Mutations in a 69-residue minibinder against a nucleotidyltransferase domain-containing protein

The target is a nucleotidyltransferase domain-containing protein from Chloroflexota, possibly one domain of a longer chain.

Target sequence: MFDWLLDVIHMTGELSTITPEQMEAYRRTARRREAQAVRAAAARRERALSVARTAAQLLKEQYAATRVVLYGSALDPRRFGQHSDIDLAAEGISPADFWRAWGAVEQLAPEFEINLIPLETASPSLLDHINTQGIEL

Starting design, which serves as the first current lead: MKLTKEEQKEAKKEFKELVKILKKLKGTPEYKKLLEEEAIKHGQAIANNPGYIKYFREINRAINEIEKQ

Backbone model:
């Protein structure tokens, strides 16, 4: 028995048009949309991880990178959103080649903004984050 | 972390000046040296404030556009 709903309907004319069936239908639709959004975000993150692995291979094979680490929001499915960047840190890339290397990885996947930093200049706190939570690629 | 309005203003000014200089230096030994200096500055600036990544991304795009010419 939905006594509280009947009481609300009798209290206001606008609420008298809402049935338990309408409320249930709304809640089912909202849950379906939420589940779809969760699945879409997970799929986008998996694409970002795939792009990051491809970028790391390129940096190692063509630009002498000795180490490439994924960090930032891509590490956490709850933080990686539709506009999240792919954050990469690399060691071993000559400063003379750095910009060309970044340009090359940017061309791999126009869907994503890709950030590249040299590990050689990372602050101690950033390096600690990368070393403890980052994904070695 | 975000850049302050003053930091944004200075970064935009530096970007414009850098692009003009790089275009004039293209094809010289000084061009390569300046690119090396900017890569080091990028790493240091990002280490101090991640908000600078957007501006260095624009510098990267400008450098790669100059390289195509």
């Amino acid at each position: 028995m939905f006594d509280w709903l009947l009481d609300v309907i009798h209290m206001t004319g606008e609420l008298s048009t809402i049935t338990p069936e309408q409320m249930e239908a709304y809640r089912r639709t909202a849950r379906r949309r939420e589940a779809q959004a969760v699945r879409a975000a997970a799929a986008r993150r998996e694409r970002a991880l795939s792009v990051a692995r491809t970028a790391a291979q390129l940096l190692k094979e063509q630009y002498a990178a000795t180490r490439v680490v994924l960090y930032g929001s891509a590490l956490d499915p709850r933080r990686f959103g539709q506009h999240s960047d792919i954050d990469l840190a690399a060691e071993g890339i000559s400063p003379a080649d750095f910009w060309r290397a970044w340009g090359a990885v940017e061309q791999l996947a126009p869907e994503f903004e890709i950030n590249l930093i040299p590990l050689e200049t990372a602050s101690p706190s950033l390096l600690d984050h990368i070393n403890t939570q980052g994904i070695e690629l | 972390m975000k850049l302050t309005k003053e930091e944004q203003k200075e970064a935009k000014k530096e970007f414009k000046e850098l692009v003009k200089i790089l275009k004039k230096l293209k094809g010289t030994p000084e061009y390569k040296k300046l690119l090396e200096e900017e890569a080091i500055k990028h790493g240091q600036a990002i280490a101090n404030n991640p908000g600078y990544i957007k501006y260095f991304r624009e510098i990267n795009r400008a450098i790669n556009e100059i390289e195509k010419q």

Every structure here is a prediction, and every binding outcome is computed from such structures, not measured.

Is the E38→M variant worth synthesizing if the goal is tighter predicted binding? Yes, likely worth it: the predicted gain is large, and M38 goes into the current lead. Position 38 is in the binder's second helix, where E38 lies against the target's W99. M38 touches the same residue, so the partner stays and the chemistry changes. A likely reason is that an uncharged, greasy side chain suits the face of a tryptophan better than a carboxylate does.

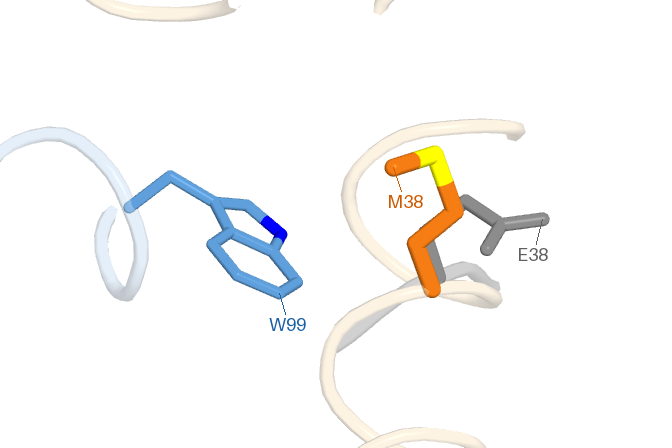
E38→M on the binder, shown with the target's W99; the old side chain is gray, the new one orange and the target blue. Dashes in these pictures mark polar contacts in a single prediction; only those that persist from model to model count as bonds in the text.

Is N60→S harmful or helpful to the complex with the target? Helpful, by prediction, and S60 is carried forward. Position 60 is in the binder's third helix. N60 rests against the target's W99 and W102 and hydrogen-bonds to the target's E106. S60 keeps both tryptophans but loses the E106 bond. The contact list therefore doesn't explain the gain; perhaps a smaller side chain simply fits better beside two large rings.

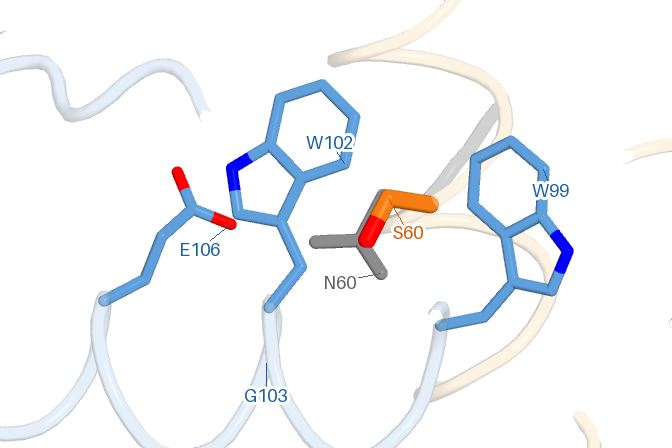
N60→S on the binder, with the target's W99, W102, G103 and E106.

Is S60→A likely to strengthen binding? No, it is predicted to be neutral, so the current lead keeps S60. A60 still sits against the target's W99 and W102, just as S60 does. The two side chains are close in size and differ by one hydroxyl, which suggests that this hydroxyl adds little to the predicted binding.

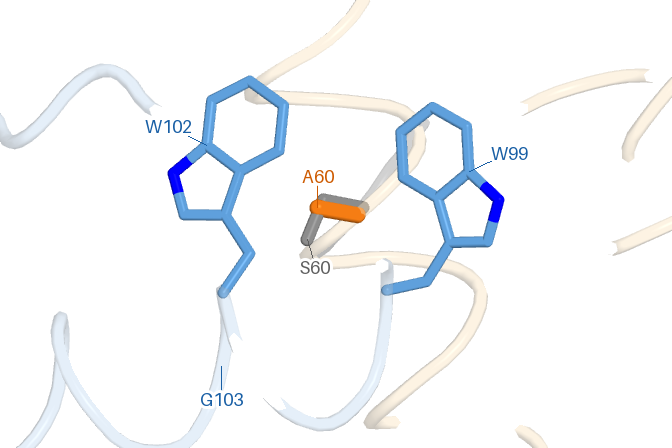
S60→A on the binder, with the target's W99, W102 and G103.

Would ordering G43→A/R57→Q/N64→F give a better binder than the current lead? No, a worse binder is expected, and none of the three mutations is kept. In the third helix, R57 forms salt bridges with the target's D85 and E113, while Q57 manages only hydrogen bonds, to D85 and to the backbone of I114. N64 gives up its bond to the backbone of W99, and F64 lies against G103, A104 and Q107 instead. In the second helix, A43 still meets T121. The loss of R57's positive charge beside two acids is a plausible cause, but the three mutations can't be separated.

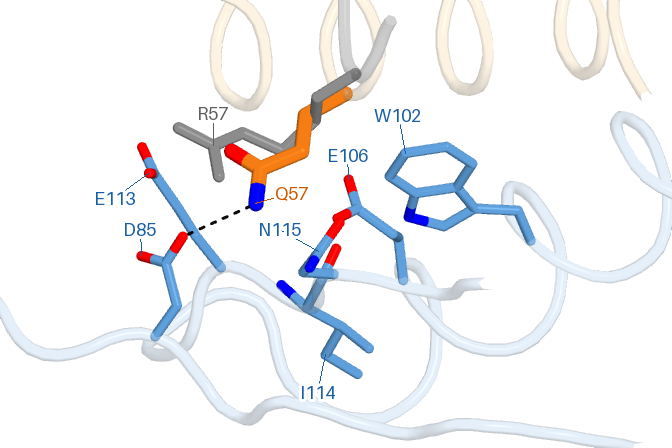
R57→Q on the binder, with the target's D85, W102, E106, E113, I114 and N115.

Is the E36→W variant worth synthesizing for tighter predicted binding? No, it is predicted to bind far worse, and E36 stays. E36, in the second helix, touches the target's P95 and A96. W36 keeps P95 but loses A96, and the binder's H42 also loses its contact with I117. These are small changes for so large a predicted drop. The bulk of tryptophan may be hard to fit here, though the contacts alone don't prove it.

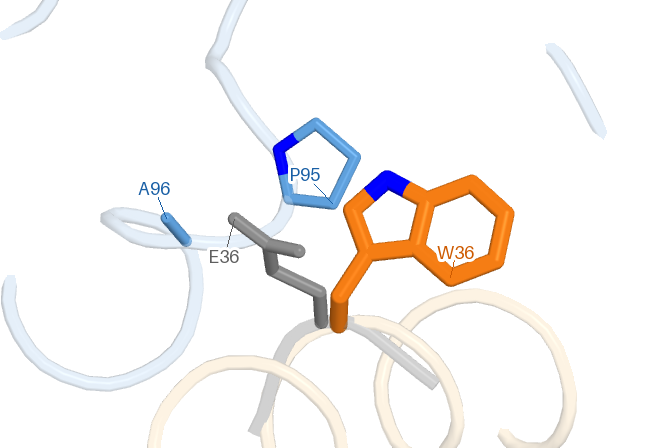
E36→W on the binder, with the target's P95 and A96.

Is V19→A/K32→E/Q44→N harmful or helpful to the complex? Helpful, by prediction, and all three mutations join the current lead. A19, in the first helix, has no steady contact with the target, and neither did V19. N44 only brushes the target's T121, as Q44 did. The clearest change is at position 32 in the second helix: K32 rests on A96, whereas E32 forms a salt bridge with R100. Opposite charges attract, so this is a reasonable source of the gain, but the round doesn't isolate it. Nearby, I40 now reaches P95, I46 reaches F98 and G43's backbone bonds to T121, while H42 lets go of F98, W99 and W102.

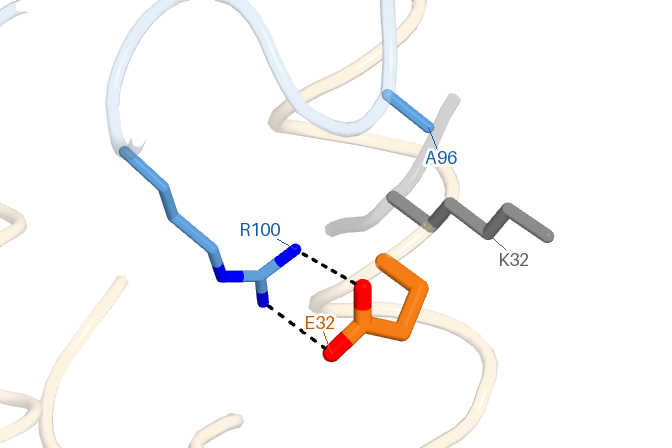
K32→E on the binder, with the target's A96 and R100.

Is F56→Y likely to strengthen binding? No, it is predicted to be neutral, and the current lead keeps F56. This third-helix residue lies against the target's W99 and W102, and Y56 does the same. Both side chains are aromatic and similar in size, which probably explains why the added hydroxyl makes no predicted difference.

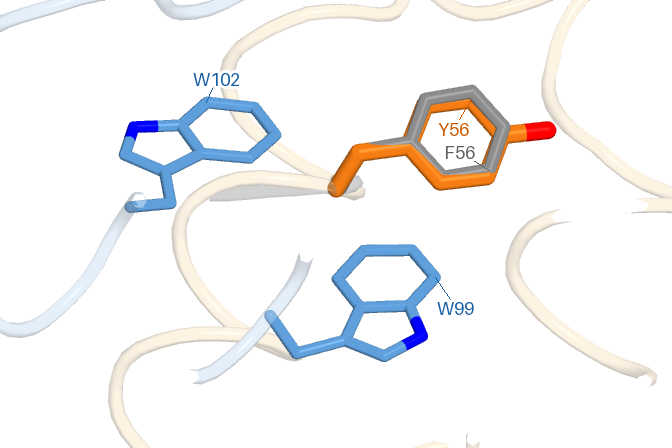
F56→Y on the binder, with the target's W99 and W102.

Would ordering Y31→G/L35→M/A39→Y give a better binder than the current lead? No, a far worse binder is predicted, and the lead is unchanged. All three positions are in the second helix. Y31 just grazes the target's R100, and G31 has no steady contact. L35 rests on W99, but M35 turns to R100, though the backbone bond to W99 survives. Y39 keeps P95 and F98 but trades W99 for P118. I40 also loses P95. Less greasy contact with W99 may be part of the cost, but the blame can't be divided among the three.

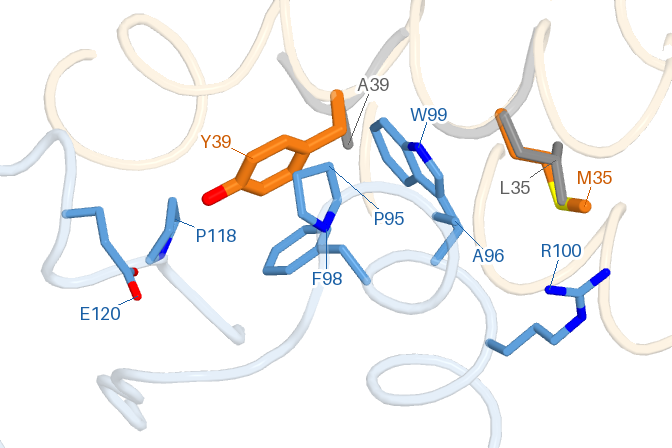
A39→Y and L35→M on the binder, with the target's P95, A96, F98, W99, R100, P118 and E120.

Is the R61→Y variant worth synthesizing for tighter predicted binding? No, it is predicted to bind worse, and R61 stays. R61, in the third helix, forms salt bridges with the target's E106 and E113. Y61 only rests against E106, with no salt bridge or hydrogen bond to either acid. Losing every polar link to the two acids may well account for the drop. H42 regains F98, W99 and W102, but I40, G43 and I46 lose their contacts with P95, T121 and F98.

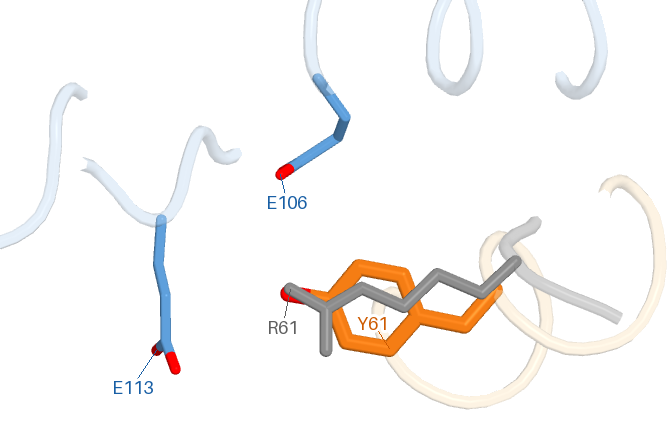
R61→Y on the binder, with the target's E106 and E113.

Is R57→D/I59→P/E67→L harmful or helpful to the complex? Harmful, by a large predicted margin, and nothing is carried forward. In the current lead, all three third-helix residues are engaged: R57 with the target's acids D85 and E113, I59 with W99, and E67 with R100. In the variant, the model can't place any of the replacements reliably, so there are no new contacts to read. Proline fits poorly inside a helix, which may be what upsets the arrangement, but the other two mutations could contribute too.

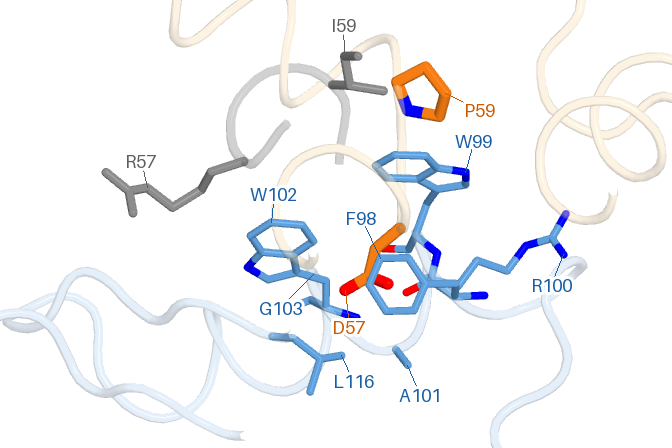
R57→D and I59→P on the binder, laid onto the earlier design's pose, with the target's F98, W99, R100, A101, W102, G103 and L116.

Is R61→H likely to strengthen binding? No, it is predicted to be neutral, and the current lead keeps R61. H61 gives up the salt bridges to the target's E106 and E113 but forms a hydrogen bond to E106. Y61, which only rested against E106, was predicted to be worse. Together the two variants suggest that a polar link to E106 is what matters most at this position.

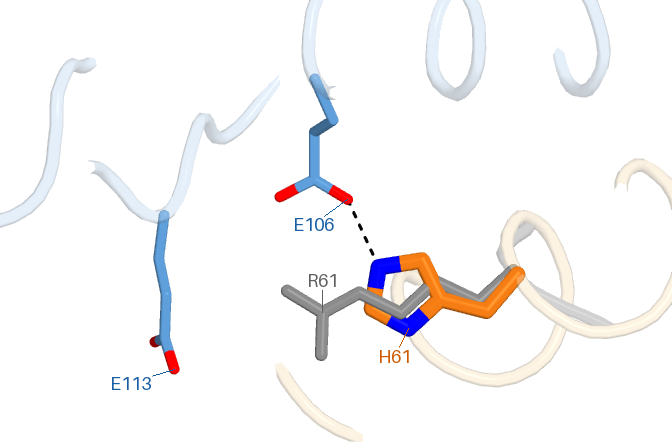
R61→H on the binder, with the target's E106 and E113.

Would ordering L35→I/A39→V/I63→F give a better binder than the current lead? No, a worse binder is expected, and the lead stands. The mutated residues themselves keep their partners: I35 still meets the target's W99 and adds A96, V39 adds P118, and F63 stays on W99. The losses are elsewhere, as E32 drops its salt bridge with R100, I40 leaves P95 and G43's backbone bond to T121 disappears. Losing a charge pair is a plausible cost, though which mutation triggers it is unknown.

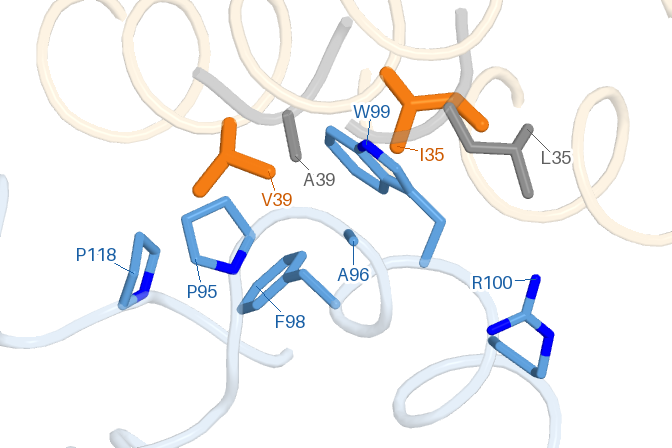
A39→V and L35→I on the binder, with the target's P95, A96, F98, W99, R100 and P118.

Is the E67→Y variant worth synthesizing for tighter predicted binding? No, it is predicted to bind far worse, and E67 stays. Near the end of the third helix, E67 forms a salt bridge with the target's R100. Y67 still touches R100 but has no charge to offer, and E32's salt bridge with the same arginine is lost as well. Leaving R100 without either acidic partner is a likely reason for the large drop.

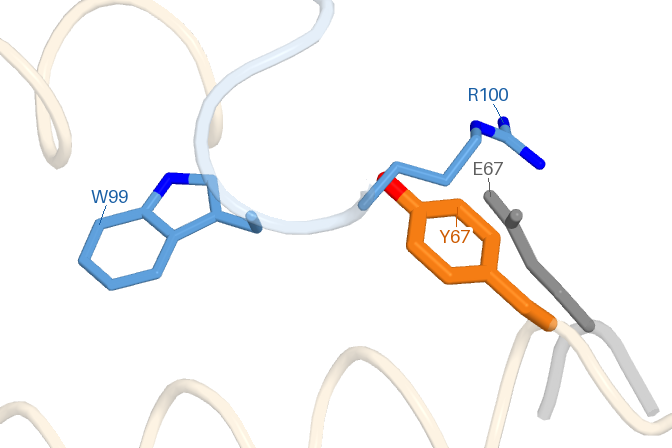
E67→Y on the binder, with the target's W99 and R100.

Is I59→L harmful or helpful to the complex? Neither; it is predicted to be roughly neutral, and I59 is kept. I59 rests on the target's W99 from the third helix, while L59 only skims it. The two side chains are similarly greasy and the same size, so little may be lost overall despite the lighter contact.

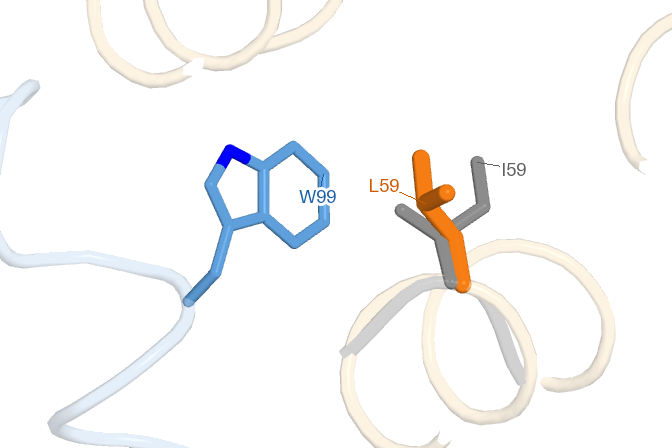
I59→L on the binder, with the target's W99.

Is F56→L/R57→I/I59→A likely to strengthen binding? No, it is predicted to weaken it greatly, and the lead is unchanged. L56 keeps the target's W102 but loses W99. I57 also keeps W102 but loses the salt bridges to D85 and E113 and the hydrogen bond to N115. A59 hardly reaches W99. The whole binder shifts in the model, and I46 lets go of F98 and W99. Isoleucine can't pair with acids, which probably hurts, but three mutations and a shifted pose leave the shares unclear.

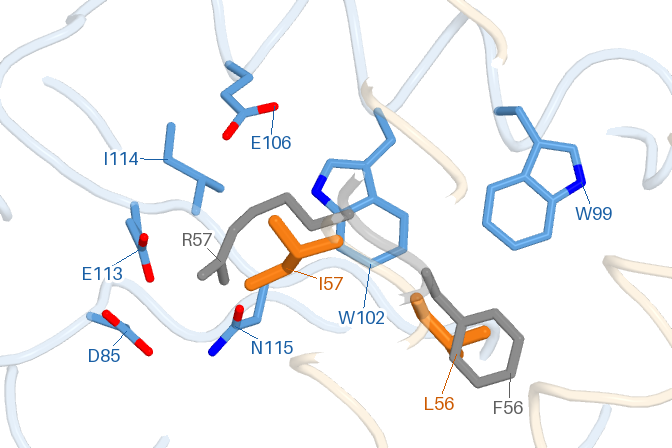
R57→I and F56→L on the binder, with the target's D85, W99, W102, E106, E113, I114 and N115.

Would ordering F56→L alone give a better binder than the current lead? No, a worse binder is predicted, so F56 remains. L56 still touches both the target's W99 and W102, but I46 loses F98, W99 and P118, and H42 takes up F98, W99 and W102. Since Y56 was predicted to match F56, an aromatic ring seems to be what the two tryptophans favor here.

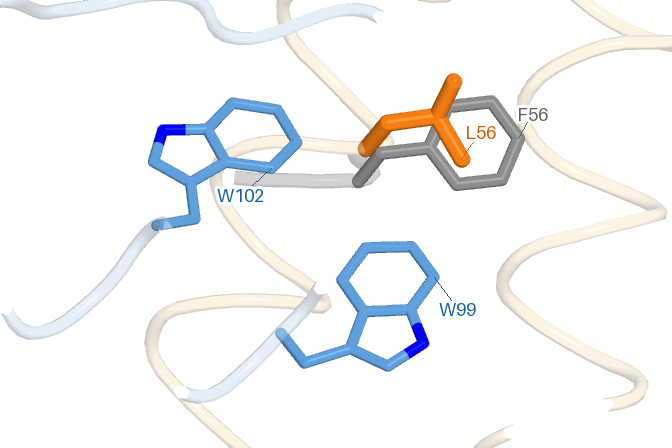
F56→L on the binder, with the target's W99 and W102.

Is the E32→Q variant worth synthesizing for tighter predicted binding? No, it is predicted to bind worse, and E32 stays. Q32 is nearly the same size as E32 but uncharged. It swaps the salt bridge with the target's R100 for a hydrogen bond to the backbone of A96. This round changes position 32 alone, and it suggests that the negative charge is worth having.

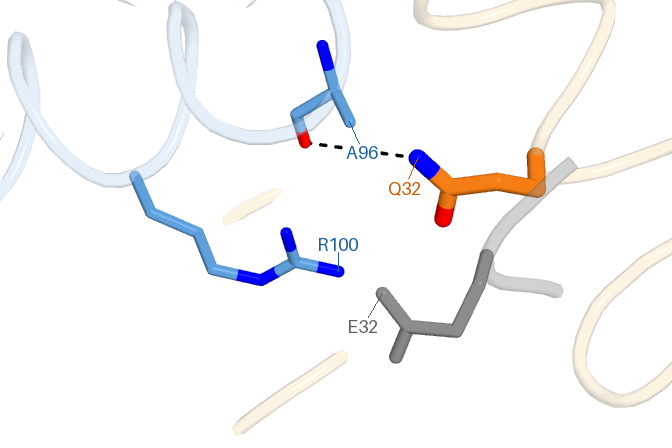
E32→Q on the binder, with the target's A96 and R100.

Is I46→L/I59→M/N64→D harmful or helpful to the complex? Harmful, by prediction, and none of it is kept. In the second helix, I46 touches the target's F98, W99, I117 and P118, while L46 keeps only I117. M59 stays on W99. D64 loses the bond to the backbone of W99 and the contact with G103. Reduced greasy contact around position 46 may contribute, but the mutations aren't separated.

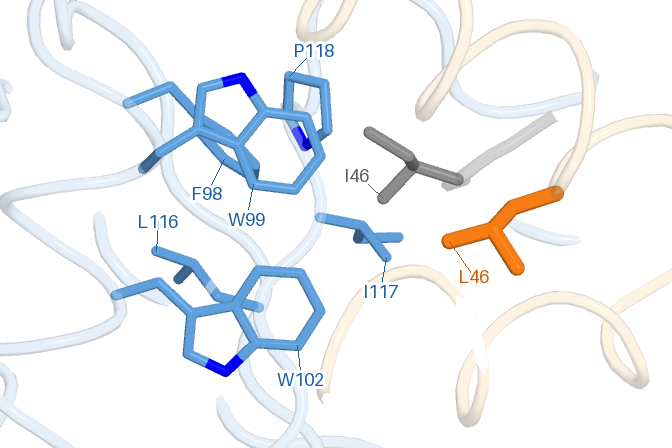
I46→L on the binder, with the target's F98, W99, W102, L116, I117 and P118.

The overall best is therefore the lead that carries V19→A, K32→E, E38→M, Q44→N and N60→S, and it is predicted to bind far better than the starting design.

Final design: MKLTKEEQKEAKKEFKELAKILKKLKGTPEYEKLLEEMAIKHGNAIANNPGYIKYFREISRAINEIEKQ

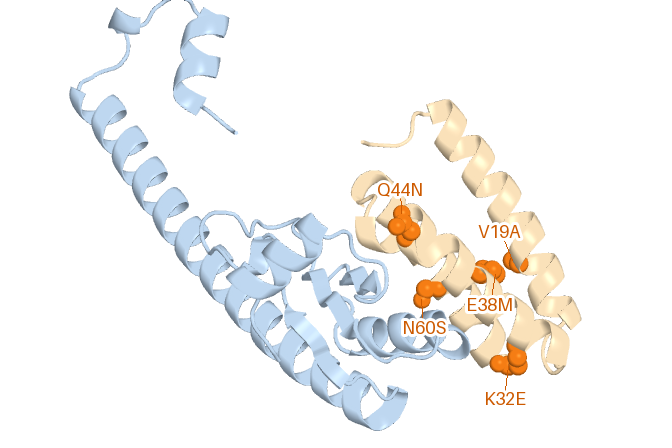
The whole final complex, with the target pale blue, the binder pale orange and the side chains that differ from the start as orange spheres.

What does this target want from a binder? The predictions favor greasy and aromatic side chains around its W99 and W102. Position 38 does better with methionine than with glutamate. Position 56 wants an aromatic ring, phenylalanine or tyrosine, and leucine falls short. Position 59 accepts isoleucine or leucine. Position 60 favors something small, serine or alanine, over asparagine.

Charge matters around the edges. The target's R100 favors acids at positions 32 and 67, and losing either one is predicted to cost binding. The target's E106 favors a polar partner at position 61, where arginine and histidine come out alike and tyrosine is worse. R57 faces the target's D85 and E113, and every variant that replaces it is predicted to be worse, but always alongside other mutations, so its importance is likely rather than shown.

Avoid tryptophan at position 36. Be careful with positions 35, 39, 46 and 64, where changes appear only in losing combinations and can't be judged singly. Finally, don't count contacts alone: H42 regains the target's tryptophans in several variants predicted to be worse, so those contacts don't seem to make up for what is lost elsewhere.